The target was a MarR family transcriptional regulator from Bacilli.

Target sequence: MELPNLNLKALTVLIRATDALHEVIKKDVAQYKLNPTEFSVLELLYHQGKQPIQLIGKKALIANSITYVIDKLEEKSYVVRNACSQDRRVTYVELTDEGQQLMKKVFPHHEKVINEVFQNIDQTEIEALIESVKKIGYQAQKK

Starting minibinder sequence: GEEKVEALMKEALYLFIFGEDEEDEKALEAVYNQLKEELGSAKDILQALYNRAKKYENVYGNKATAYNIINLMDYLYFLFGGDEDMDFFRALTQ

The predicted pose of the binder on its target:
């Protein structure tokens, strides 16, 4: 009987799980003609309201420059920019009425899908997962 | 030196990606201040981060990391930038 290297097994499982999760999200949001990055921005604005564009780039799951993503959502009429006249570095972004109505329909379904994926993992397990993945990410970033 | 600057930029990126609370923001500010000591100005920090992003994109073929660095630049400018840095930052990121 051979003892496997658990670090190598953990690496493989983490990558495979991440790929599967990405496909779940991609499939769910594609039915609304969105990609996961666009949805992440809309979701943030839906729950937290108007945000400076730079905070969106921090808070949302972005796989592109924040400016590019906001341009795409503005082309779709789901968001609008408002410049701050008192501070040139601040541009606010918020949902339009169209964006708001879209998210009222989309978010409950998306939340249900994600909750189903995590249904067999309790709160303690979720907290431990978050902690462990952050530790791994920190060490990998140092390489 | 160059080695210290690279370590600081890596730490800033880690704190951007994984940081969640006020302690993490204070840590990011400390890293930013150390970068300022090493490089001299906010403009020099932004230029160094931009060069690193272009290296990831053009040399390492890693667009995802390059975009994360660009978004980190935008975030640092938002948190710690002054009005005179606005035009420089926009010229770099357009």
């Amino acid at each position: 009987m051979e003892l496997p290297n658990l670090n190598l097994k953990a690496l493989t499982v983490l990558i495979r799980a991440t790929d599967a999760l990405h496909e779940v999200i991609k499939k769910d949001v594609a039915q609304y003609k969105l990609n996961p990055t666009e949805f992440s921005v809309l979701e943030l604005l839906y729950h937290q309201g108007k945000q400076p564009i730079q905070l969106i780039g921090k808070k949302a799951l972005i796989a592109n420059s924040i400016t590019y993503v906001i341009d795409k959502l503005e082309e779709k009429s789901y968001v609008v920019r408002n410049a701050c006249s008192q501070d040139r570095r601040v541009t606010y972004v918020e949902l339009t009425d169209e964006g708001q109505q879209l998210m009222k329909k989309v978010f409950p379904h998306h939340e249900k899908v994600i909750n189903e994926v995590f249904q067999n993992i309790d709160q303690t397990e979720i907290e431990a997962l978050i902690e462990s993945v952050k530790k791994i990410g920190y060490q990998a970033q140092k390489k | 030196g160059e080695e210290k600057v690279e370590a600081l930029m890596k730490e800033a990126l880690y704190l951007f990606i994984f940081g969640e609370d006020e302690e993490d923001e204070k840590a990011l500010e400390a890293v930013y201040n150390q970068l300022k000591e090493e490089l001299g100005s906010a403009k020099d920090i932004l230029q160094a981060l931009y060069n690193r992003a272009k290296k990831y994109e053009n040399v390492y073929g890693n667009k995802a990391t390059a975009y994360n660095i660009i978004n980190l630049m935008d975030y640092l400018y938002f948190l710690f930038g002054g009005d005179e840095d606005m035009d420089f930052f926009r010229a770099l990121t357009q």

All structures and outcomes below reflect how a prediction model saw the interface, and none was measured in a laboratory.

## Candidate 1: G19D and Y75W

In the starting binder, loop residue G19 formed a backbone hydrogen bond with target K58, and Y75 in helix 4 rested against target L55 and K58. With G19D and Y75W together, the binder was predicted to bind worse. It could no longer be placed reliably on the target. Losing glycine's flexibility or enlarging the ring may have disturbed the fit around K58.

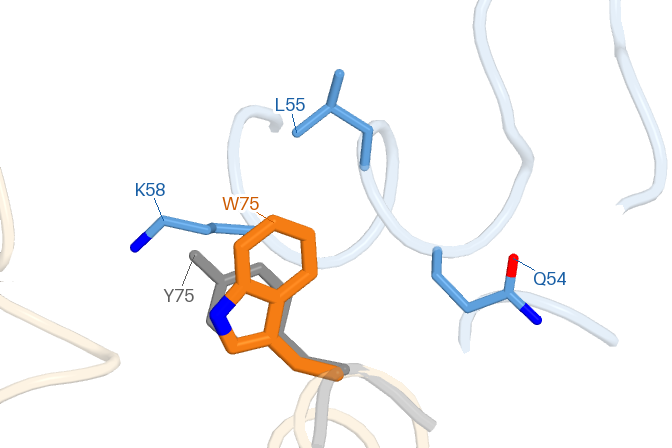
Y75W near target Q54, L55 and K58, with the old side chain gray, the new one orange and target residues blue. Here and below, any dashes link polar atoms that lie close in one sampled model; a bond that most other predictions lack is treated as absent in the text.

## Candidate 2: F78M

F78M replaced a helix 4 ring that lay against target P52, Q54, L55 and V90. The modelled interaction was about as strong as before, and the starting design remained the running best. Methionine kept only the Q54 contact and added a backbone hydrogen bond to target R89, which perhaps offset the reduced packing.

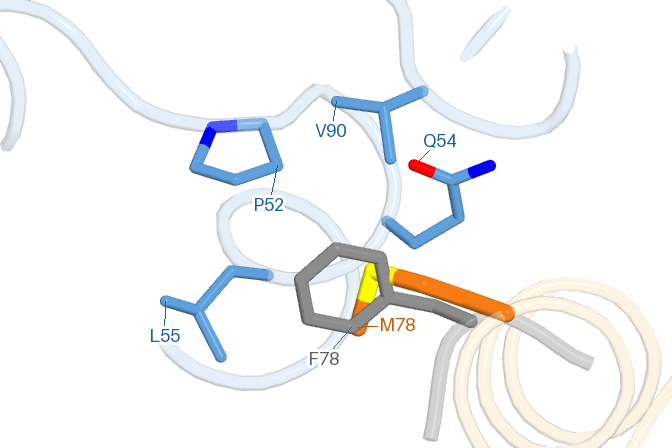
F78M beside target P52, Q54, L55 and V90.

## Candidate 3: I17Q

I17, in binder helix 1, only grazed target Q141. The I17Q variant was expected to be a stronger binder and became the running best. The new glutamine formed a hydrogen bond with Q141. An amide can both donate and accept such bonds, so it probably suited this polar neighbour better than a hydrocarbon did.

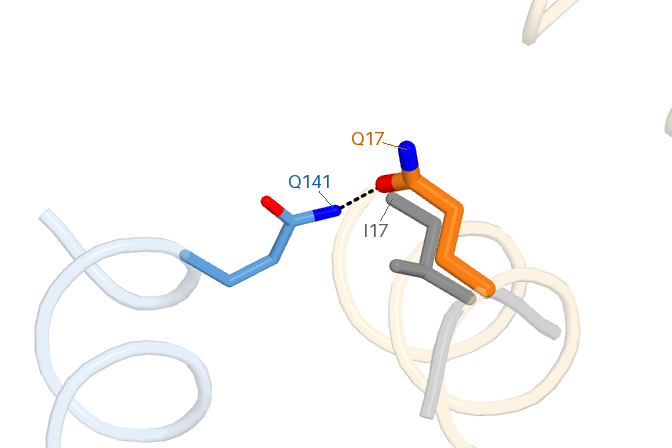
I17Q next to target Q141.

## Candidate 4: N71E and F78V

N71E and F78V both altered helix 4. Binder N71 had hydrogen-bonded to the backbone of target N64 and I66, while F78 had covered target P52, Q54, L55 and V90. The modelled interaction became much weaker, and no dependable binding arrangement emerged. Glutamate lacks asparagine's hydrogen bond donor, and valine has less reach than phenylalanine, so either replacement could have been responsible.

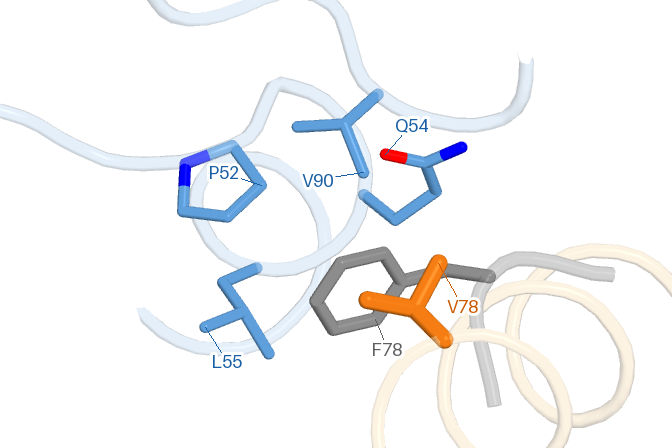
F78V with target P52, Q54, L55 and V90.

## Candidate 5: D83P

D83P changed a residue at the start of binder helix 5 that made marginal contact with target R88. Predicted binding was essentially unchanged, and the candidate was set aside. Proline found no steady partner, and the backbone hydrogen bond from binder G81 to target R89 disappeared. The aspartate had apparently contributed little.

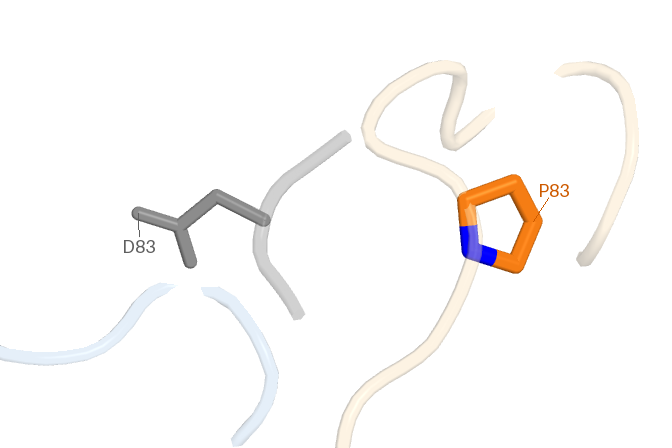
D83P, with the old binder laid onto the new pose and no target residue close enough to draw.

## Candidate 6: L13P

L13 in binder helix 1 lay at the edge of contact with target Q141. L13P gave a design expected to be a weaker binder, and its position on the target was uncertain. Proline lacks the backbone NH needed within a helix, so distortion of helix 1 seemed a likelier cause than loss of the leucine contact.

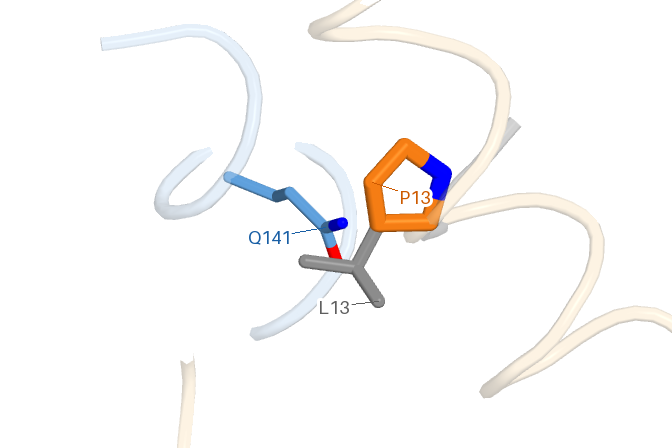
L13P near target Q141.

## Candidate 7: Y77A and D83P

Y77A removed a helix 4 ring that leaned on target R89, and D83P again replaced the aspartate bordering target R88. This pair was predicted to bind better, and both replacements were carried forward.

A77 scarcely reached R89, but P83 now nestled against R88 and R89, and binder D87 gained a salt bridge to R88. Since D83P alone had made little difference, the gain appeared to require Y77A, either by itself or in cooperation with the proline. Removing the ring may have let this target loop settle against helix 5.

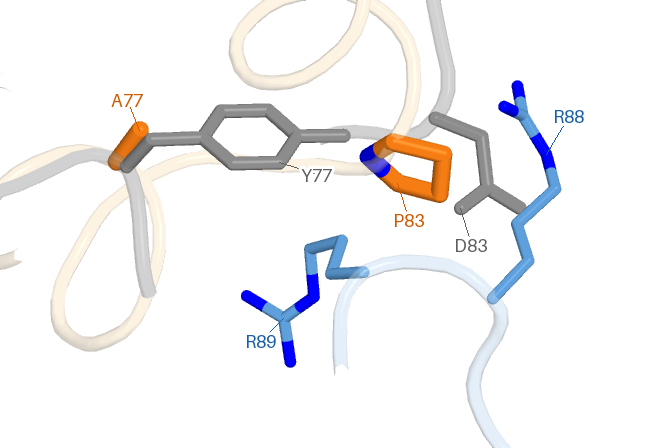
D83P and Y77A beside target R88 and R89.

## Candidate 8: F18R and F78L

F18R and F78L replaced two binder phenylalanines. F18 in helix 1 had touched target K134, and F78 had occupied the patch formed by target P52, Q54, L55 and V90. The candidate was predicted to bind far worse, with no trustworthy placement. Arginine may have been repelled by K134, and leucine may have fitted the patch poorly, but their effects could not be separated.

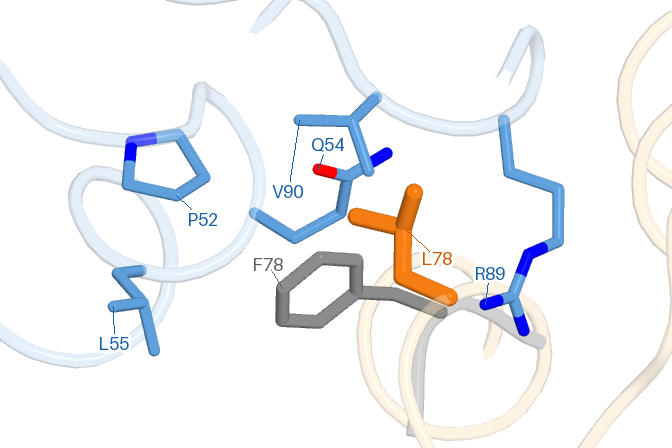
F78L, with the variant laid onto the earlier design's pose, near target P52, Q54, L55, R89 and V90.

## Candidate 9: F78Y and G82S

F78Y added a hydroxyl to the ring on that same patch, while G82S changed a loop residue that skimmed target R89. The modelled interaction grew stronger, making this the running best.

Y78 preserved the ring's contacts and its backbone hydrogen bond to R89, and S82 stayed peripheral. Elsewhere, binder E84 gained a salt bridge to target R88. A small adjustment around the loop could have favored that pairing, although the contacts did not reveal which replacement mattered.

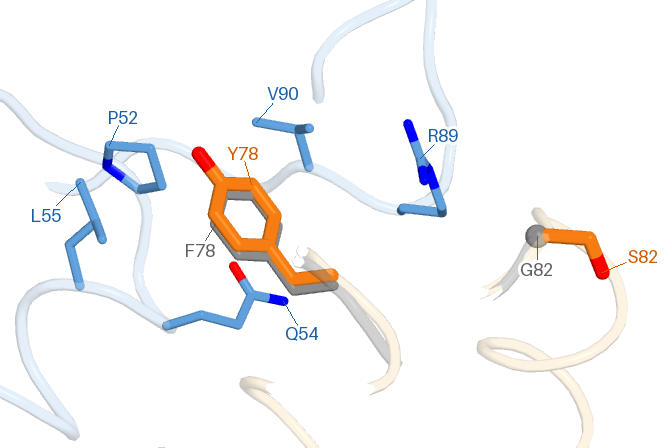
F78Y and G82S with target P52, Q54, L55, R89 and V90.

## Candidate 10: N71Y

N71Y replaced the asparagine that touched target S65 and I66 and hydrogen-bonded to the backbone of target N64 and I66. The result was expected to be a weaker binder. Tyrosine retained the hydrogen bonds and lay against target I62 and I66, but binder Y14 lost a backbone hydrogen bond to target Q141. Accommodating the longer side chain may have shifted the binder.

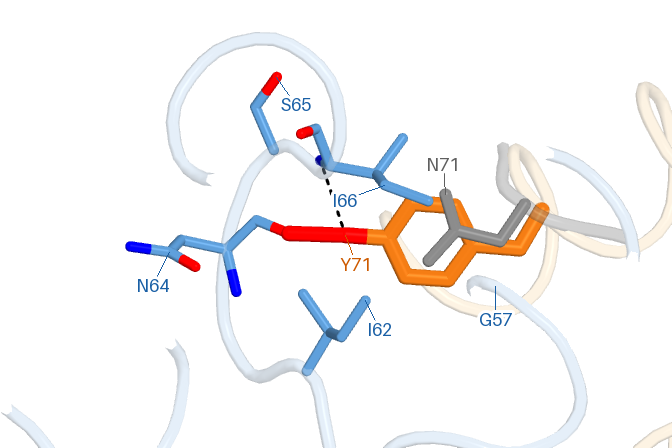
N71Y among target G57, I62, N64, S65 and I66.

## Candidate 11: Y67N

Binder Y67, in helix 4, lay across target A63, N64 and S65. Y67N left predicted binding about the same and was not retained. Asparagine touched N64 and hydrogen-bonded to the backbone of A63, suggesting that the aromatic ring was dispensable here.

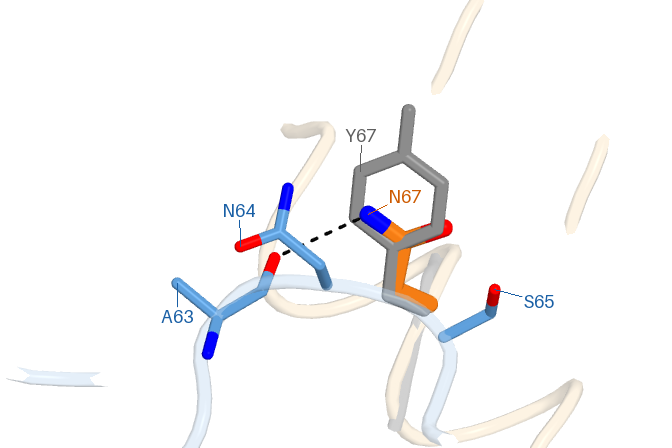
Y67N beside target A63, N64 and S65.

## Candidate 12: Y67G

Y67G removed altogether the side chain that spanned target A63, N64 and S65. This candidate was predicted to bind better and took over as the running best.

Glycine itself made little contact, but its neighbours engaged the target. Binder A64 met target A63, binder I70 met target S65, and binder N68 hydrogen-bonded to the backbone of target I62. Despite its own contacts, the tyrosine had probably held helix 4 away from this loop.

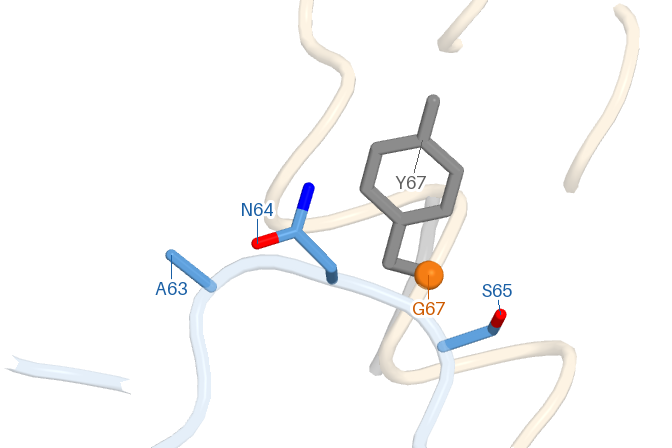
Y67G facing target A63, N64 and S65.

## Candidate 13: G67A

G67A added a methyl group where the binder's glycine had just brushed target N64 and S65. The modelled interaction held steady, and glycine was kept. Alanine made contact with N64, while binder I70 lost touch with S65, an apparently even exchange consistent with a preference for small residues.

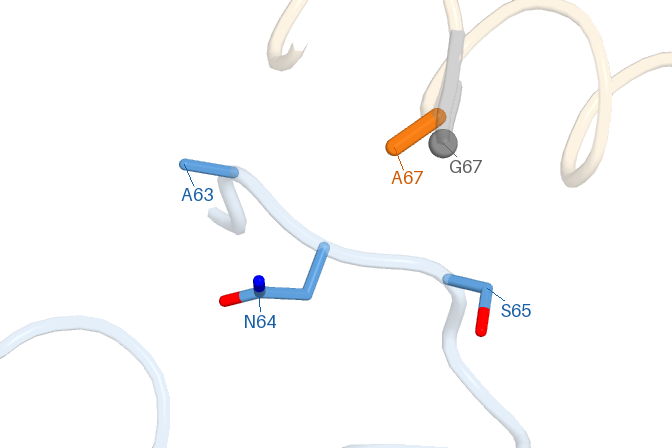
G67A near target A63, N64 and S65.

## Candidate 14: M86E and R90W

M86E and R90W altered two helix 5 residues that rested on target R89. Binder R90 had also hydrogen-bonded to the backbone of target R88 and R89. The variant was expected to be a much weaker binder.

E86 formed a salt bridge with R89, but W90 lost the hydrogen bonds and only grazed target T67. Binder Y78 also parted from target P52 and V90, and binder Q17 lost its bond to target Q141. The pair seemed to have unsettled the wider interface beyond what a new salt bridge could repay.

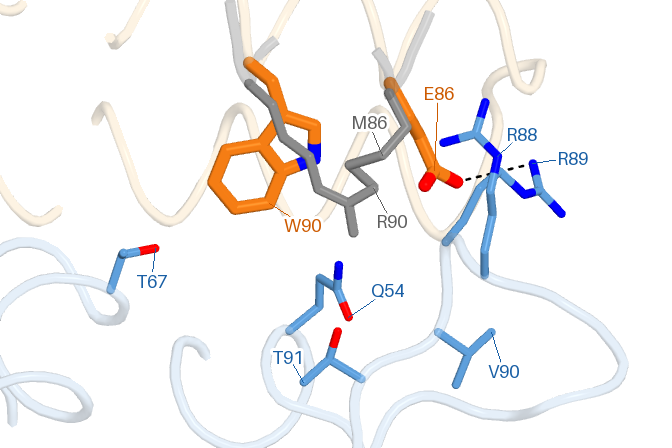
R90W and M86E with target Q54, T67, R88, R89, V90 and T91.

## Candidate 15: D87A

D87A removed a helix 5 carboxylate that lay against target R88 in a salt bridge. The modelled interaction weakened. Alanine had no lasting target contact, and binder P83 and E84 also lost their hold on R88. The aspartate had probably positioned the flexible arginine for these other partners.

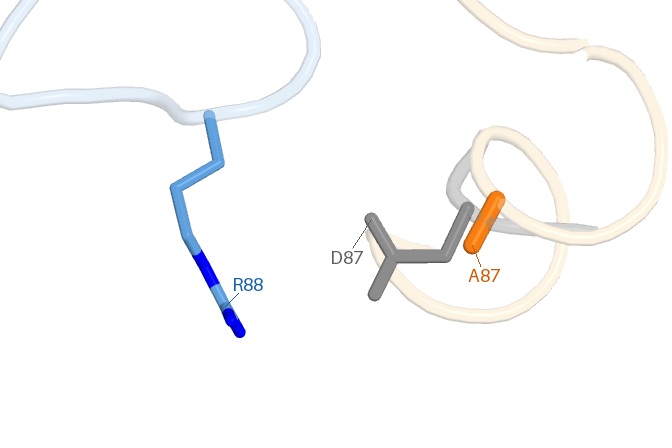
D87A beside target R88.

## Candidate 16: Y14L and M86V

Y14L replaced a helix 1 ring lying against target Y138 and Q141, and M86V shortened a side chain touching target R89. The binder carrying both was predicted to bind worse.

Both new residues kept those partners, and L14 also reached target K142. However, binder F18 lost contact with target K134, and binder N68 lost its bond to target I62. Binder R90 bonded to target T91 in place of the R89 backbone. Altered side-chain shape at either site may have displaced these other contacts.

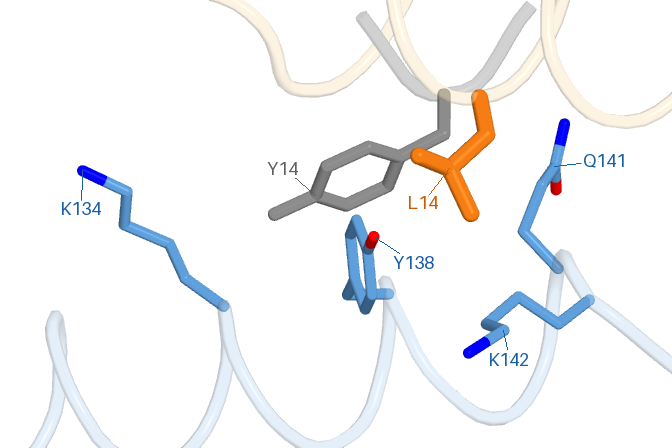
Y14L near target K134, Y138, Q141 and K142.

## Candidate 17: N71Y and D74W

N71Y was combined with D74W in helix 4. Binder N71 had bonded to the backbone of target N64 and I66, and D74 had touched and hydrogen-bonded to target Q54. The modelled interaction became far weaker, leaving no reliable picture of the complex. N71Y alone had carried a smaller penalty, though on an earlier running best, so burdening the Q54 site with tryptophan probably added to the loss.

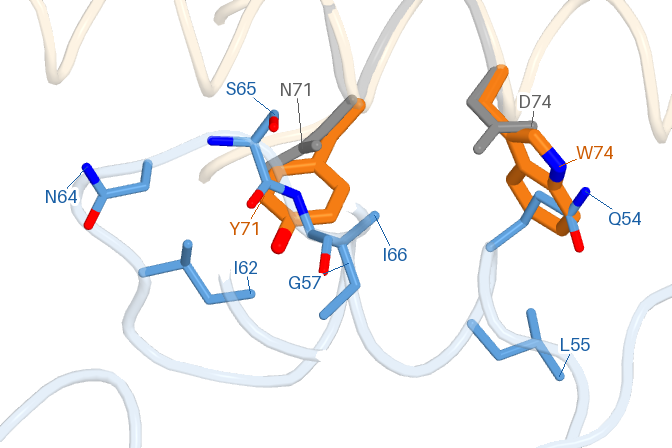
N71Y and D74W, with the variant laid onto the earlier design's pose, near target Q54, L55, G57, I62, N64, S65 and I66.

## Candidate 18: A64S and M86L

Binder A64 in helix 4 touched target A63, and binder M86 lay along target R89. With A64S and M86L, the design was expected to be a weaker binder. Both contacts persisted, but binder Y78 lost target V90, and binder P83 and E84 lost target R88. Branched leucine may have fitted less well than flexible methionine, although the serine could equally have contributed.

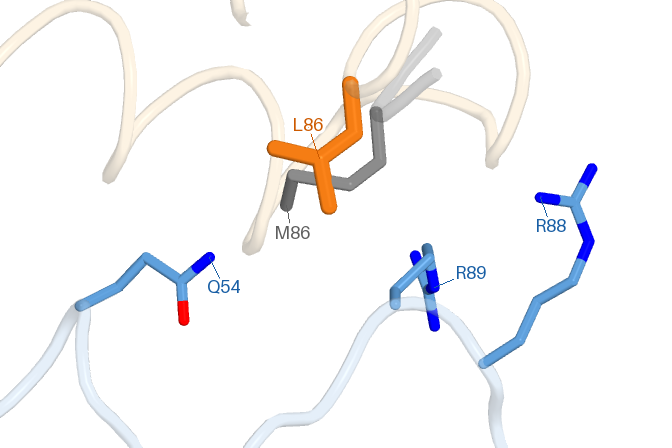
M86L with target Q54, R88 and R89.

## Candidate 19: N51D

N51D changed a residue in binder helix 3 that had no consistent contact with the target. Predicted binding hardly moved, and the running best stood. Aspartate likewise found no partner, presumably because this position lay outside the interface.

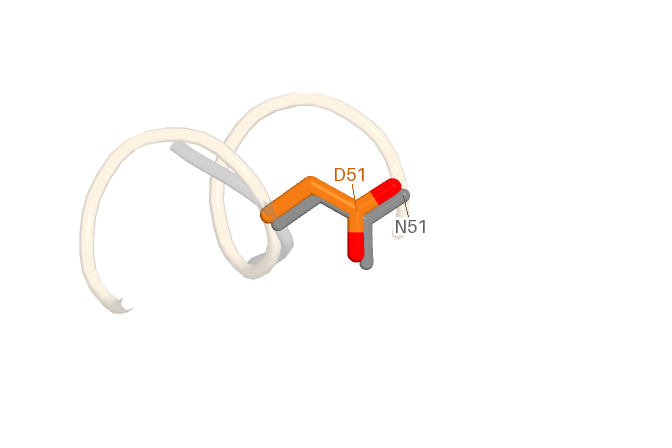
N51D, with no target residue near enough to draw.

## Final design and the target's preferences

The best design overall was candidate 12, which carried I17Q, Y67G, Y77A, F78Y, G82S and D83P. It was predicted to bind far better than the starting design, and its interface was modelled with confidence.

Final sequence: GEEKVEALMKEALYLFQFGEDEEDEKALEAVYNQLKEELGSAKDILQALYNRAKKYENVYGNKATAGNIINLMDYLAYLFGSPEDMDFFRALTQ

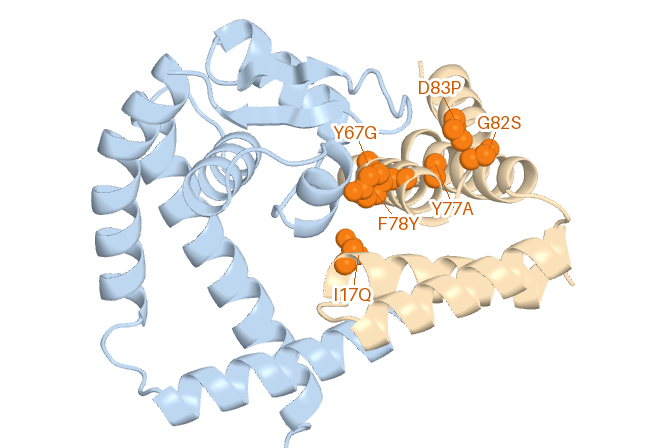
The final complex, with the target pale blue, the binder pale orange and side chains that differ from the start as orange spheres.

Along binder helix 4, the predictions favored an aromatic ring at position 78 over target P52, Q54, L55 and V90, although methionine was tolerated. They also favored compact polar residues at 71 and 74, with asparagine bonding to the backbone of target N64 and I66, and aspartate to target Q54. Glycine or alanine suited position 67, apparently by letting the helix approach the target.

Around target R88 and R89, the preferred binder combined A77 and P83 with acidic residues at 84 and 87, methionine at 86 and an arginine at 90 that bonded to the target backbone. In and just after helix 1, the predictions favored glutamine at 17 for target Q141. Binder Y14 remained against target Y138 and Q141, binder F18 and E20 against target K134, and binder F16 and G19 against target K58.

The predictions argued against proline within helix 1, a bulky ring at 71 and removal of the carboxylate at 87. Paired replacements that included tryptophan at 74, 75 or 90, a new charge at 18, 19, 71 or 86, or a branched aliphatic residue at 14, 78 or 86 were also disfavored, although their individual costs remained unresolved.